The target was a SprT-like domain-containing protein from Bacillota, possibly a single domain of it, and the starting design was a minibinder of 74 residues.

Target sequence: MFTINGIEWNLIFVNSASPDLLRSDGTTSLAVTDWSCRSIFVSTAPKGAYLRRIIAHELCHAFCFSYDIEMPIEQEEYLAGWISLYGTDLVYLLDNIMSSLARRAV

Starting design: RRYYFEDPEDEEFLYRSRRVLEAFLNALKDRLGLDDDEFERLARRVFEAFAADYARRRERERRLRRRRRREEEQ

Co-folded model of the target and the binder:
């Protein structure tokens, strides 16, 4: 359980065949962000860095829901993809930068 | 800090994306040990990186549309 903008969310790992991963068009995803139950469902199949990217992608949707930030789906997917590809690396880079800044007040 | 996009839809997208990115970073603020000034500088730099990446994507799209238009006229 974690909180975004005061809203409680669940991260739930499910079997890859779970109906929770079924999209409305009949295809199966590796993860789904479900606002109706405030849950992110994730297949147990991906691991390591791949899993981190999948969760980062879904967190973008959860933040959009939690802050009521509405955008066309293609735009939201672009942002989610950017966060997925660069968010993890950006956090590690920012940790290195911030360690540097913590030694000096600026 | 103004981003040079002529399309109002691009400006709105960047504004909404900034809100999401700031919310995302704010969730990490305590873990990173940031004060308010450090957080503001970090959030600005992250948003500027996103905006620059989006600007490069839009330029690639313009180039592809001009190329396709020339091919269609042949």
């Amino acid at each position: 359980m974690f909180t975004i903008n005061g809203i409680e969310w669940n991260l739930i790992f499910v079997n890859s065949a779970s109906p929770d991963l079924l999209r409305s068009d009949g295809t199966t995803s590796l993860a789904v962000t479900d606002w109706s139950c405030r849950s992110i469902f994730v297949s147990t199949a991906p691991k390591g860095a791949y899993l981190r990217r999948i969760i980062a992608h879904e967190l973008c949707h959860a933040f959009c829901f939690s802050y009521d930030i509405e955008m066309p789906i293609e735009q939201e997917e672009y942002l989610a993809g950017w966060i997925s590809l660069y968010g993890t690396d950006l956090v590690y880079l920012l940790d290195n930068i911030m360690s540097s800044l913590a030694r000096r007040a600026v | 800090r103004r981003y040079y996009f002529e399309d109002p839809e691009d400006e709105e997208f960047l504004y909404r994306s900034r809100r999401v990115l700031e919310a995302f970073l704010n969730a990490l603020k305590d873990r990173l040990g940031l004060d308010d000034d450090e957080f503001e500088r970090l959030a600005r730099r992250v948003f500027e990186a996103f905006a620059a990446d989006y600007a490069r994507r839009r330029e690639r799209e313009r180039r592809l549309r001009r190329r396709r238009r020339r091919e269609e006229e042949q």

All structures and outcomes here were computed, with each variant judged on its predicted interface and none measured in an assay.

The binder laid two helices against a mostly helical, largely hydrophobic face of the target. On helix 1, F13, R16, S17, R19 and V20 covered the target's I69–M71 loop and nearby Q75, Y78 and L79. Further along, L21, A23 and F24 met a patch including the target's L59, F63, Y67 and I83. Binder residues L28, L32, L34 and L42 reached the target's V91–M98 stretch, and the rest of the helix 2 contacts centred on the target's Y78 and W82.

## Variant 1: A43L

A43, on binder helix 2, had no steady contact with the target. Leucine there was predicted to diminish binding sharply, and the substitution was dropped. The variant could not be placed on the target with confidence. Interface contacts do not explain this, though a larger side chain may have disturbed the packing between the binder's own helices.

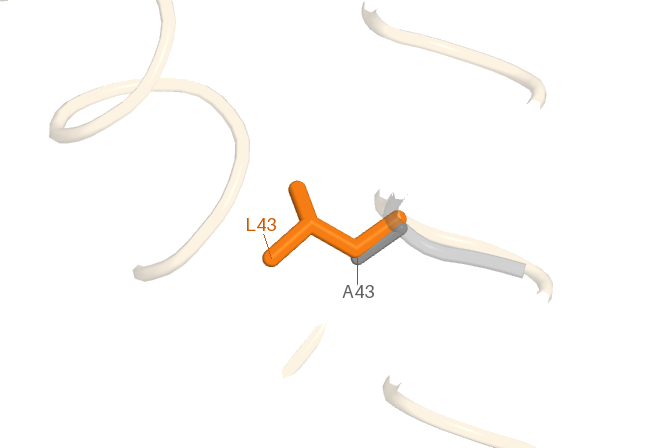
A43L laid onto the earlier pose, with the old side chain gray and the new one orange; target residues, blue in these close-ups, are too distant to be drawn here. Here and below, any dashes link polar atoms that lie close in one sampled model; the text counts only contacts that most of the models share.

## Variant 2: R19V

On helix 1, R19 lay against the target's I69. With valine in its place, the modelled interaction got weaker, so arginine stayed. V19 still touched I69, leaving no lost partner to blame. Valine's shorter reach or its poorer fit in a helix could have been responsible.

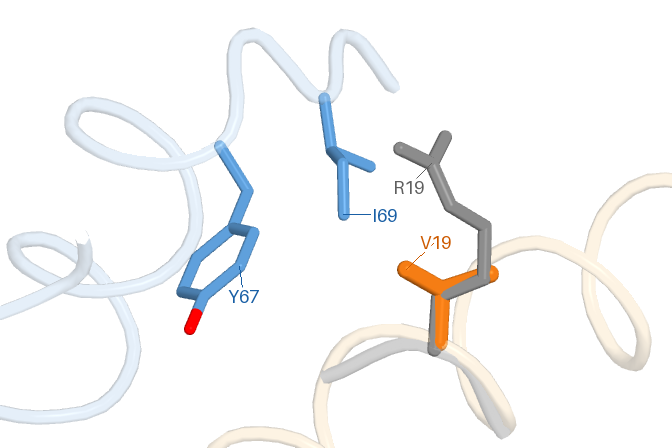
R19V beside the target's Y67 and I69.

## Variant 3: F24M

The binder's F24 sat among the target's L59, F63 and I83. The methionine variant was predicted to bind much more tightly and became the best design so far. M24 kept those partners and also reached the target's C60, while the binder's L21 lost contact with the target's W82. A flexible, unbranched side chain probably followed the shape of this hydrophobic pocket better than a rigid ring.

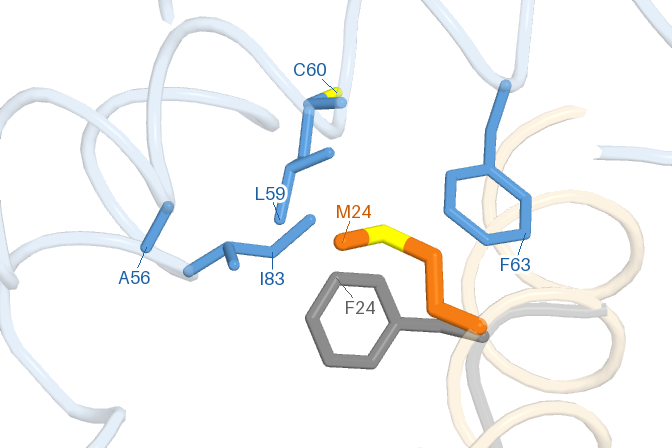
F24M with the target's A56, L59, C60, F63 and I83.

## Variant 4: E9S

E9, near the start of helix 1, only grazed the target's Q75. Serine left predicted binding essentially unchanged and was not adopted. S9 made similarly faint contact, suggesting that little depended on this peripheral side chain.

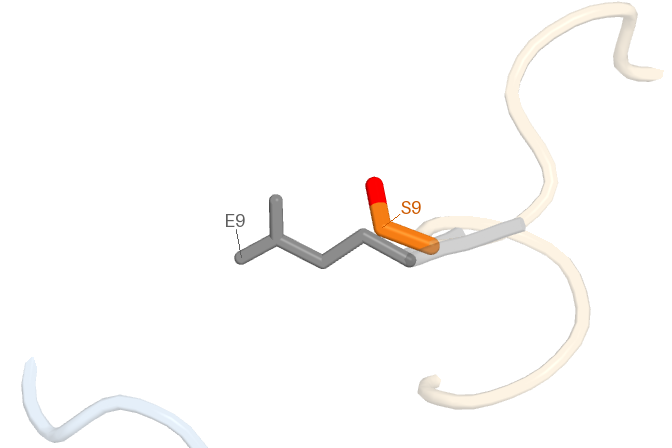
E9S, with the old binder laid onto the new pose and no target residue near enough to draw.

## Variant 5: R41Y

R41, on helix 2, had no consistent partner on the target. The modelled interface was about as good with tyrosine, and R41 was retained. Y41 found no partner either, so the ring apparently added no useful packing.

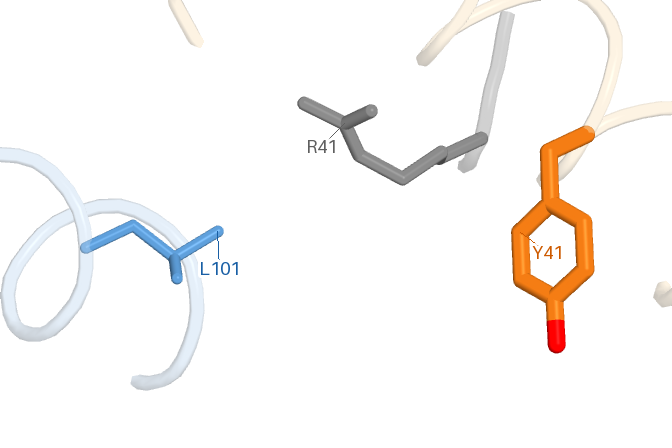
R41Y and the target's L101.

## Variant 6: V20E/A23Q/L32Y

These substitutions all fell on the binding face of helix 1. V20 had touched the target's I69 and L79, A23 its F63 and Y67, and L32 its L94. The predicted effect was strongly negative, and the set was discarded.

No reliable pose emerged. Burying a carboxylate between hydrophobic side chains is costly, which makes V20E a plausible cause, but the larger residues at 23 and 32 could also have crowded the interface.

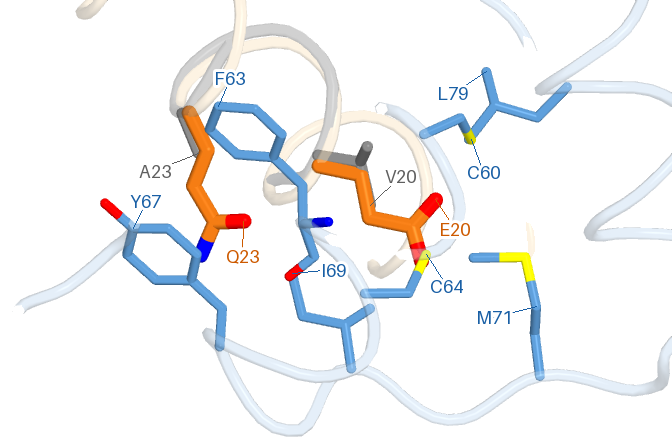
V20E and A23Q laid onto the earlier pose, near target residues including F63, Y67, I69 and L79.

## Variant 7: Y15R/L28A/R57L

In the best design so far, neither Y15 nor L28 of helix 1 held a steady target contact, while R57 of helix 2 rested on the target's Y78. Together the substitutions were predicted to boost binding, and all were carried forward alongside M24.

L57 still packed against Y78, and R15 and A28 made no lasting contact. Leucine may have given the aromatic ring a better nonpolar partner, or the other changes may have steadied the binder's helix. None was tested alone, so the gain belongs to the set.

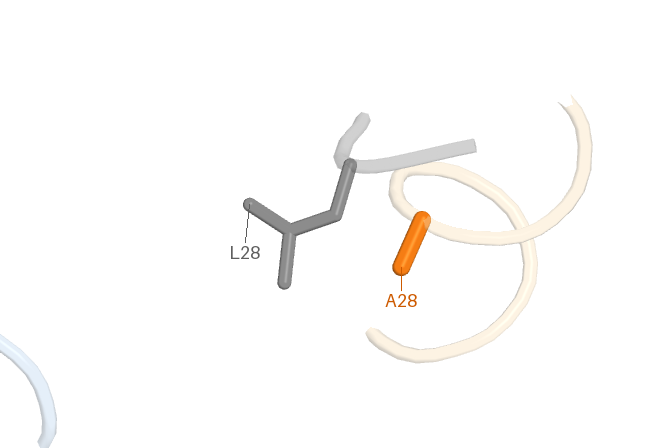
L28A, with no target residue close enough to be drawn.

## Variant 8: Y3F/E9S/K29R

The binder's E9 now formed a hydrogen bond with the target's Q75, whereas Y3, in a loop, and K29, on helix 1, had no regular partners. The modelled interaction held about level, and the set was not kept. S9 only brushed Q75, and F3 and R29 stayed out of the interface. The lost hydrogen bond seemed to matter little, perhaps because water could replace it.

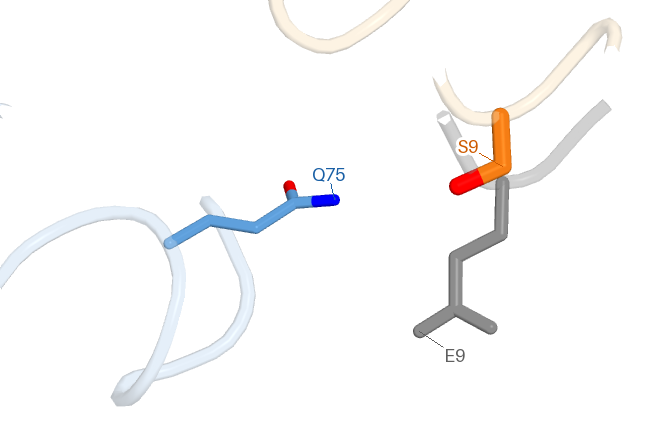
E9S next to the target's Q75.

## Variant 9: R31A

R31, late in helix 1, made no stable contact with the target. Alanine had no appreciable effect on predicted binding, so the design stayed as it was. A31 came marginally into contact with the target's N96 and S100, probably too lightly to contribute.

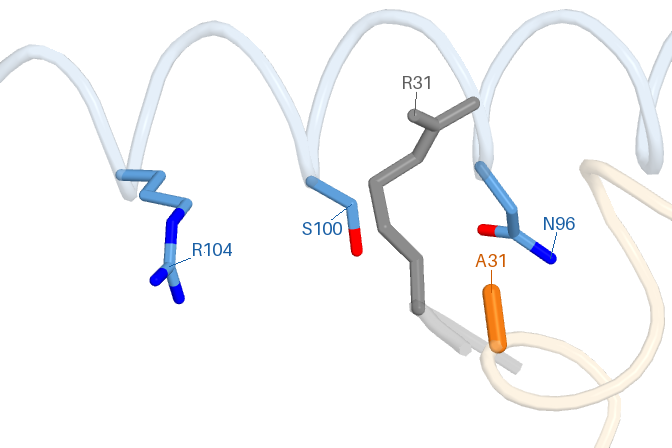
R31A with the target's N96, S100 and R104.

## Variant 10: M24Y/D30W/Y54A

The binder's M24 occupied the pocket formed by the target's L59, F63 and I83. D30 of helix 1 had no steady partner, and Y54 of helix 2 leaned on the target's Y78. The modelled interface deteriorated severely, and the substitutions were set aside.

The binder's placement became uncertain. Tyrosine at 24 restored a ring where methionine had outperformed phenylalanine, and added a hydroxyl to a nonpolar site. That may have contributed, but it cannot be separated from removing the ring at 54 or adding tryptophan at 30.

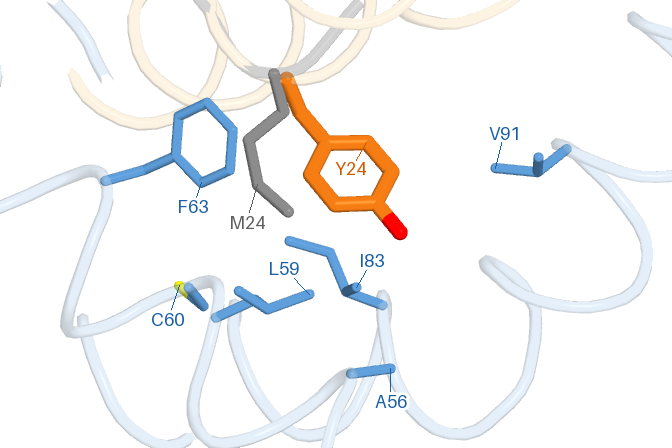
M24Y among target residues including L59, C60, F63 and I83.

## Variant 11: E9P/A23V/D53Y

On helix 1, E9 was hydrogen-bonded to the target's Q75, and A23 sat against its F63 and Y67. On helix 2, D53 both touched and hydrogen-bonded to the target's W82. This variant was predicted to bind far more weakly and went no further.

It had no dependable pose from which to read contacts. Proline could have distorted the start of the helix, valine could have crowded the aromatic neighbours of position 23, and tyrosine replaced a small hydrogen-bond acceptor with a bulky ring.

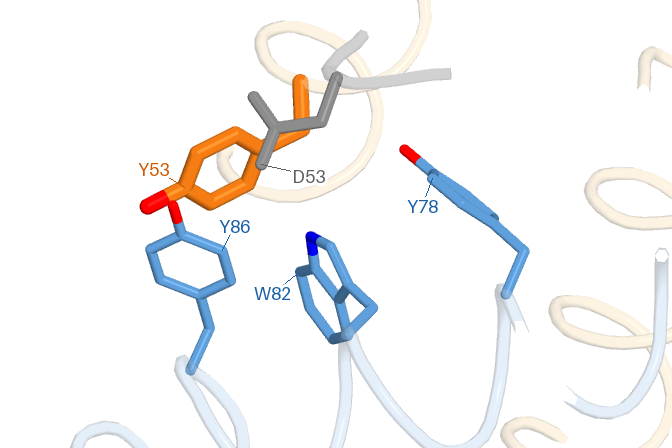
D53Y laid onto the earlier pose, by the target's Y78, W82 and Y86.

## Variant 12: F13Y/K29E/A49L

F13 of helix 1 nestled among the target's M71, Q75, Y78 and L79. K29 lay outside the interface, and A49 of helix 2 touched the target's W82. The combination was predicted to diminish binding and was not taken up.

Y13 hydrogen-bonded to the backbone of Q75 and L79 but no longer packed against L79, and the binder's R16 lost its contact with M71. L49 still touched W82, and E29 gained no partner. The new hydrogen bonds may not have repaid the cost of burying a hydroxyl and losing packing, although the other substitutions could share the blame.

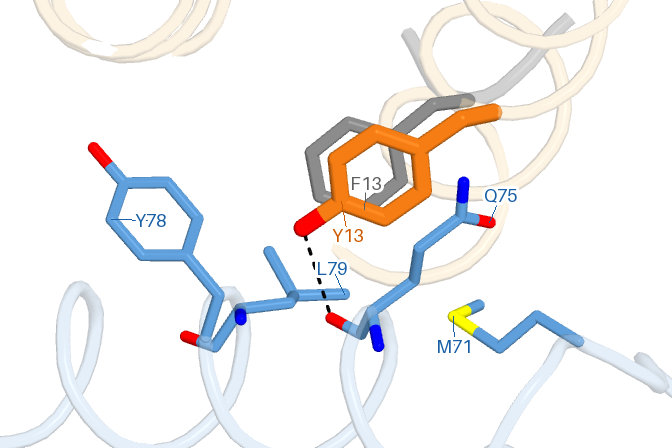
F13Y with the target's M71, Q75, Y78 and L79.

## Variant 13: E9S

This substitution was tried alone again, now on a design in which the binder's E9 hydrogen-bonded to the target's Q75. Predicted binding hardly moved, and glutamate remained. S9 barely reached Q75, giving more direct evidence that the bond was dispensable in the model.

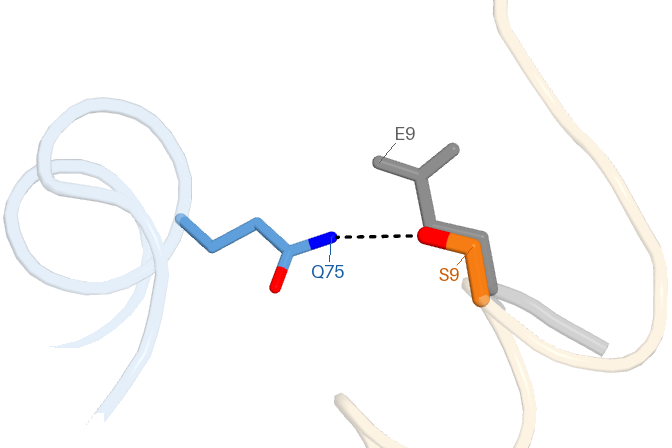
E9S and the target's Q75, with the old binder laid onto the new pose.

## Variant 14: V20Q/A27P/R31F

Along helix 1, V20 contacted the target's I69 and L79, A27 contacted its F63, and R31 had no steady partner. The modelled interaction got much weaker, and none of the substitutions was retained.

The variant could not be docked with any certainty. Proline within a helix removes a backbone hydrogen bond and may have kinked the binding face. Glutamine also put a polar group at hydrophobic position 20, as glutamate had earlier, though neither was tested in isolation.

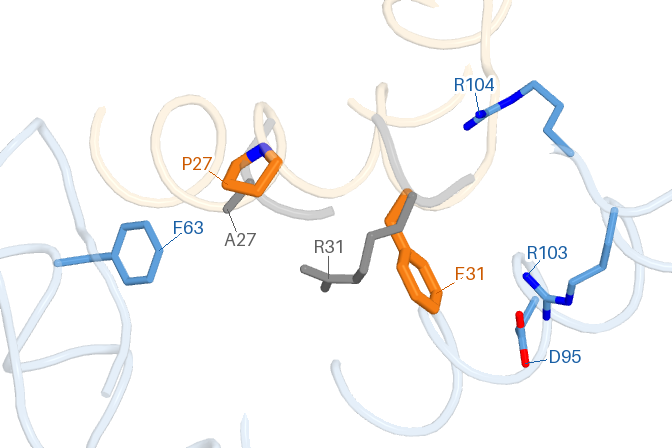
R31F and A27P laid onto the earlier pose, with the target's F63, D95, R103 and R104.

## Variant 15: R16L/R31T/D53N

The binder's R16 lay along the target's I69, E70 and M71 and hydrogen-bonded to the E70 backbone. R31 was free of steady contacts, and D53 packed against and hydrogen-bonded to the target's W82. The effect on predicted binding was large and negative, so the best design so far stood.

L16 kept I69 and M71 but lost E70 altogether. N53 still touched W82, with its hydrogen bond now going to the target's Y78, and T31 made no steady contact. Losing arginine's hold on the loop backbone is a plausible cause, but the change at 53 may have mattered too.

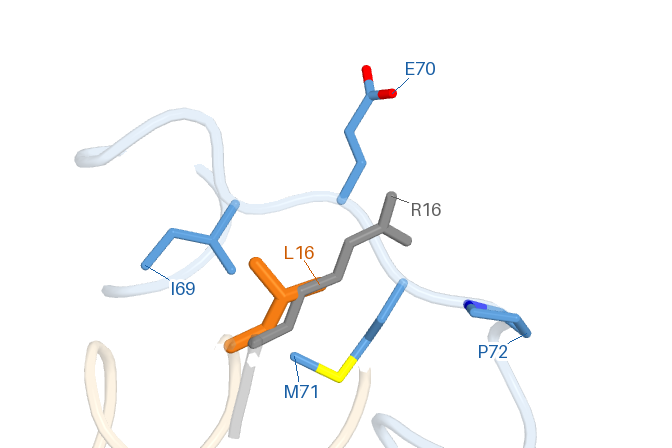
R16L beside the target's I69, E70, M71 and P72.

## Variant 16: S17A

S17 of helix 1 rested against the target's L79. With alanine, the modelled interface neither improved nor deteriorated noticeably, and serine was left in place. A17 kept the contact, suggesting that a small side chain sufficed and the hydroxyl added little.

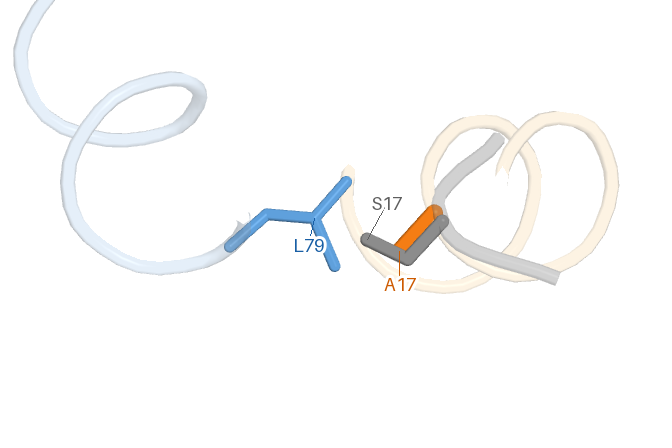
S17A against the target's L79.

## The best design

The best design overall was variant 7, carrying Y15R/F24M/L28A/R57L relative to the start. It had a confidently modelled interface and was predicted to bind much more tightly than the starting design.

Final design: RRYYFEDPEDEEFLRRSRRVLEAMLNAAKDRLGLDDDEFERLARRVFEAFAADYARLRERERRLRRRRRREEEQ

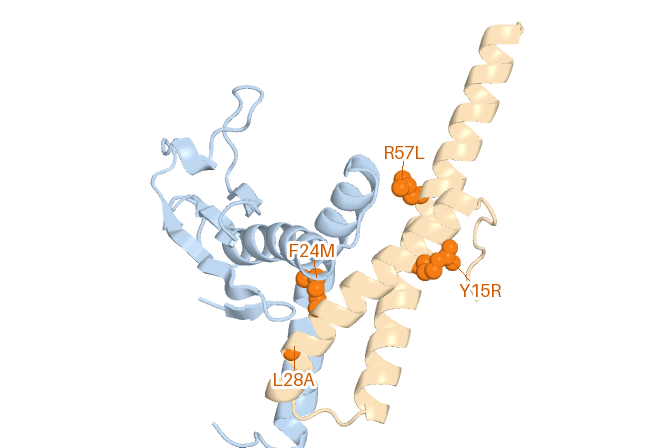
The final complex, with the target pale blue, the binder pale orange and side chains that differ from the start shown as orange spheres.

## What the predictions favor

The predictions favor a continuous nonpolar face on binder helix 1. The clearest preference was at position 24, where flexible methionine outperformed phenylalanine in the pocket of the target's L59, F63 and I83. The best design also had F13 among the target's M71, Y78 and L79, V20 between its I69 and L79, and small alanines at 23 and 27 against its F63. Support for those choices came only from combined substitutions. Beside the target's I69–M71 loop, arginine was preferred to valine at binder position 19, and R16 supplied a backbone hydrogen bond that appears worth keeping.

On helix 2, V46, A49, F50, Y54 and L57 covered the target's Y78 and W82, with D53 accepting a hydrogen bond from W82. The binder's L21, L32, L34 and L42 extended the hydrophobic contact to the target's I83 and L94. Several of these residues were never varied, so their importance is inferred from the structure. Binder positions 9, 17, 31 and 41 tolerated the single substitutions tried, without predicted gain.

The predictions argue against leucine at binder position 43, even though the alanine there made no steady target contact. More tentatively, they argue against polar groups at 13 and 20, extra bulk at 23, replacing R16 or D53, and proline in helix 1.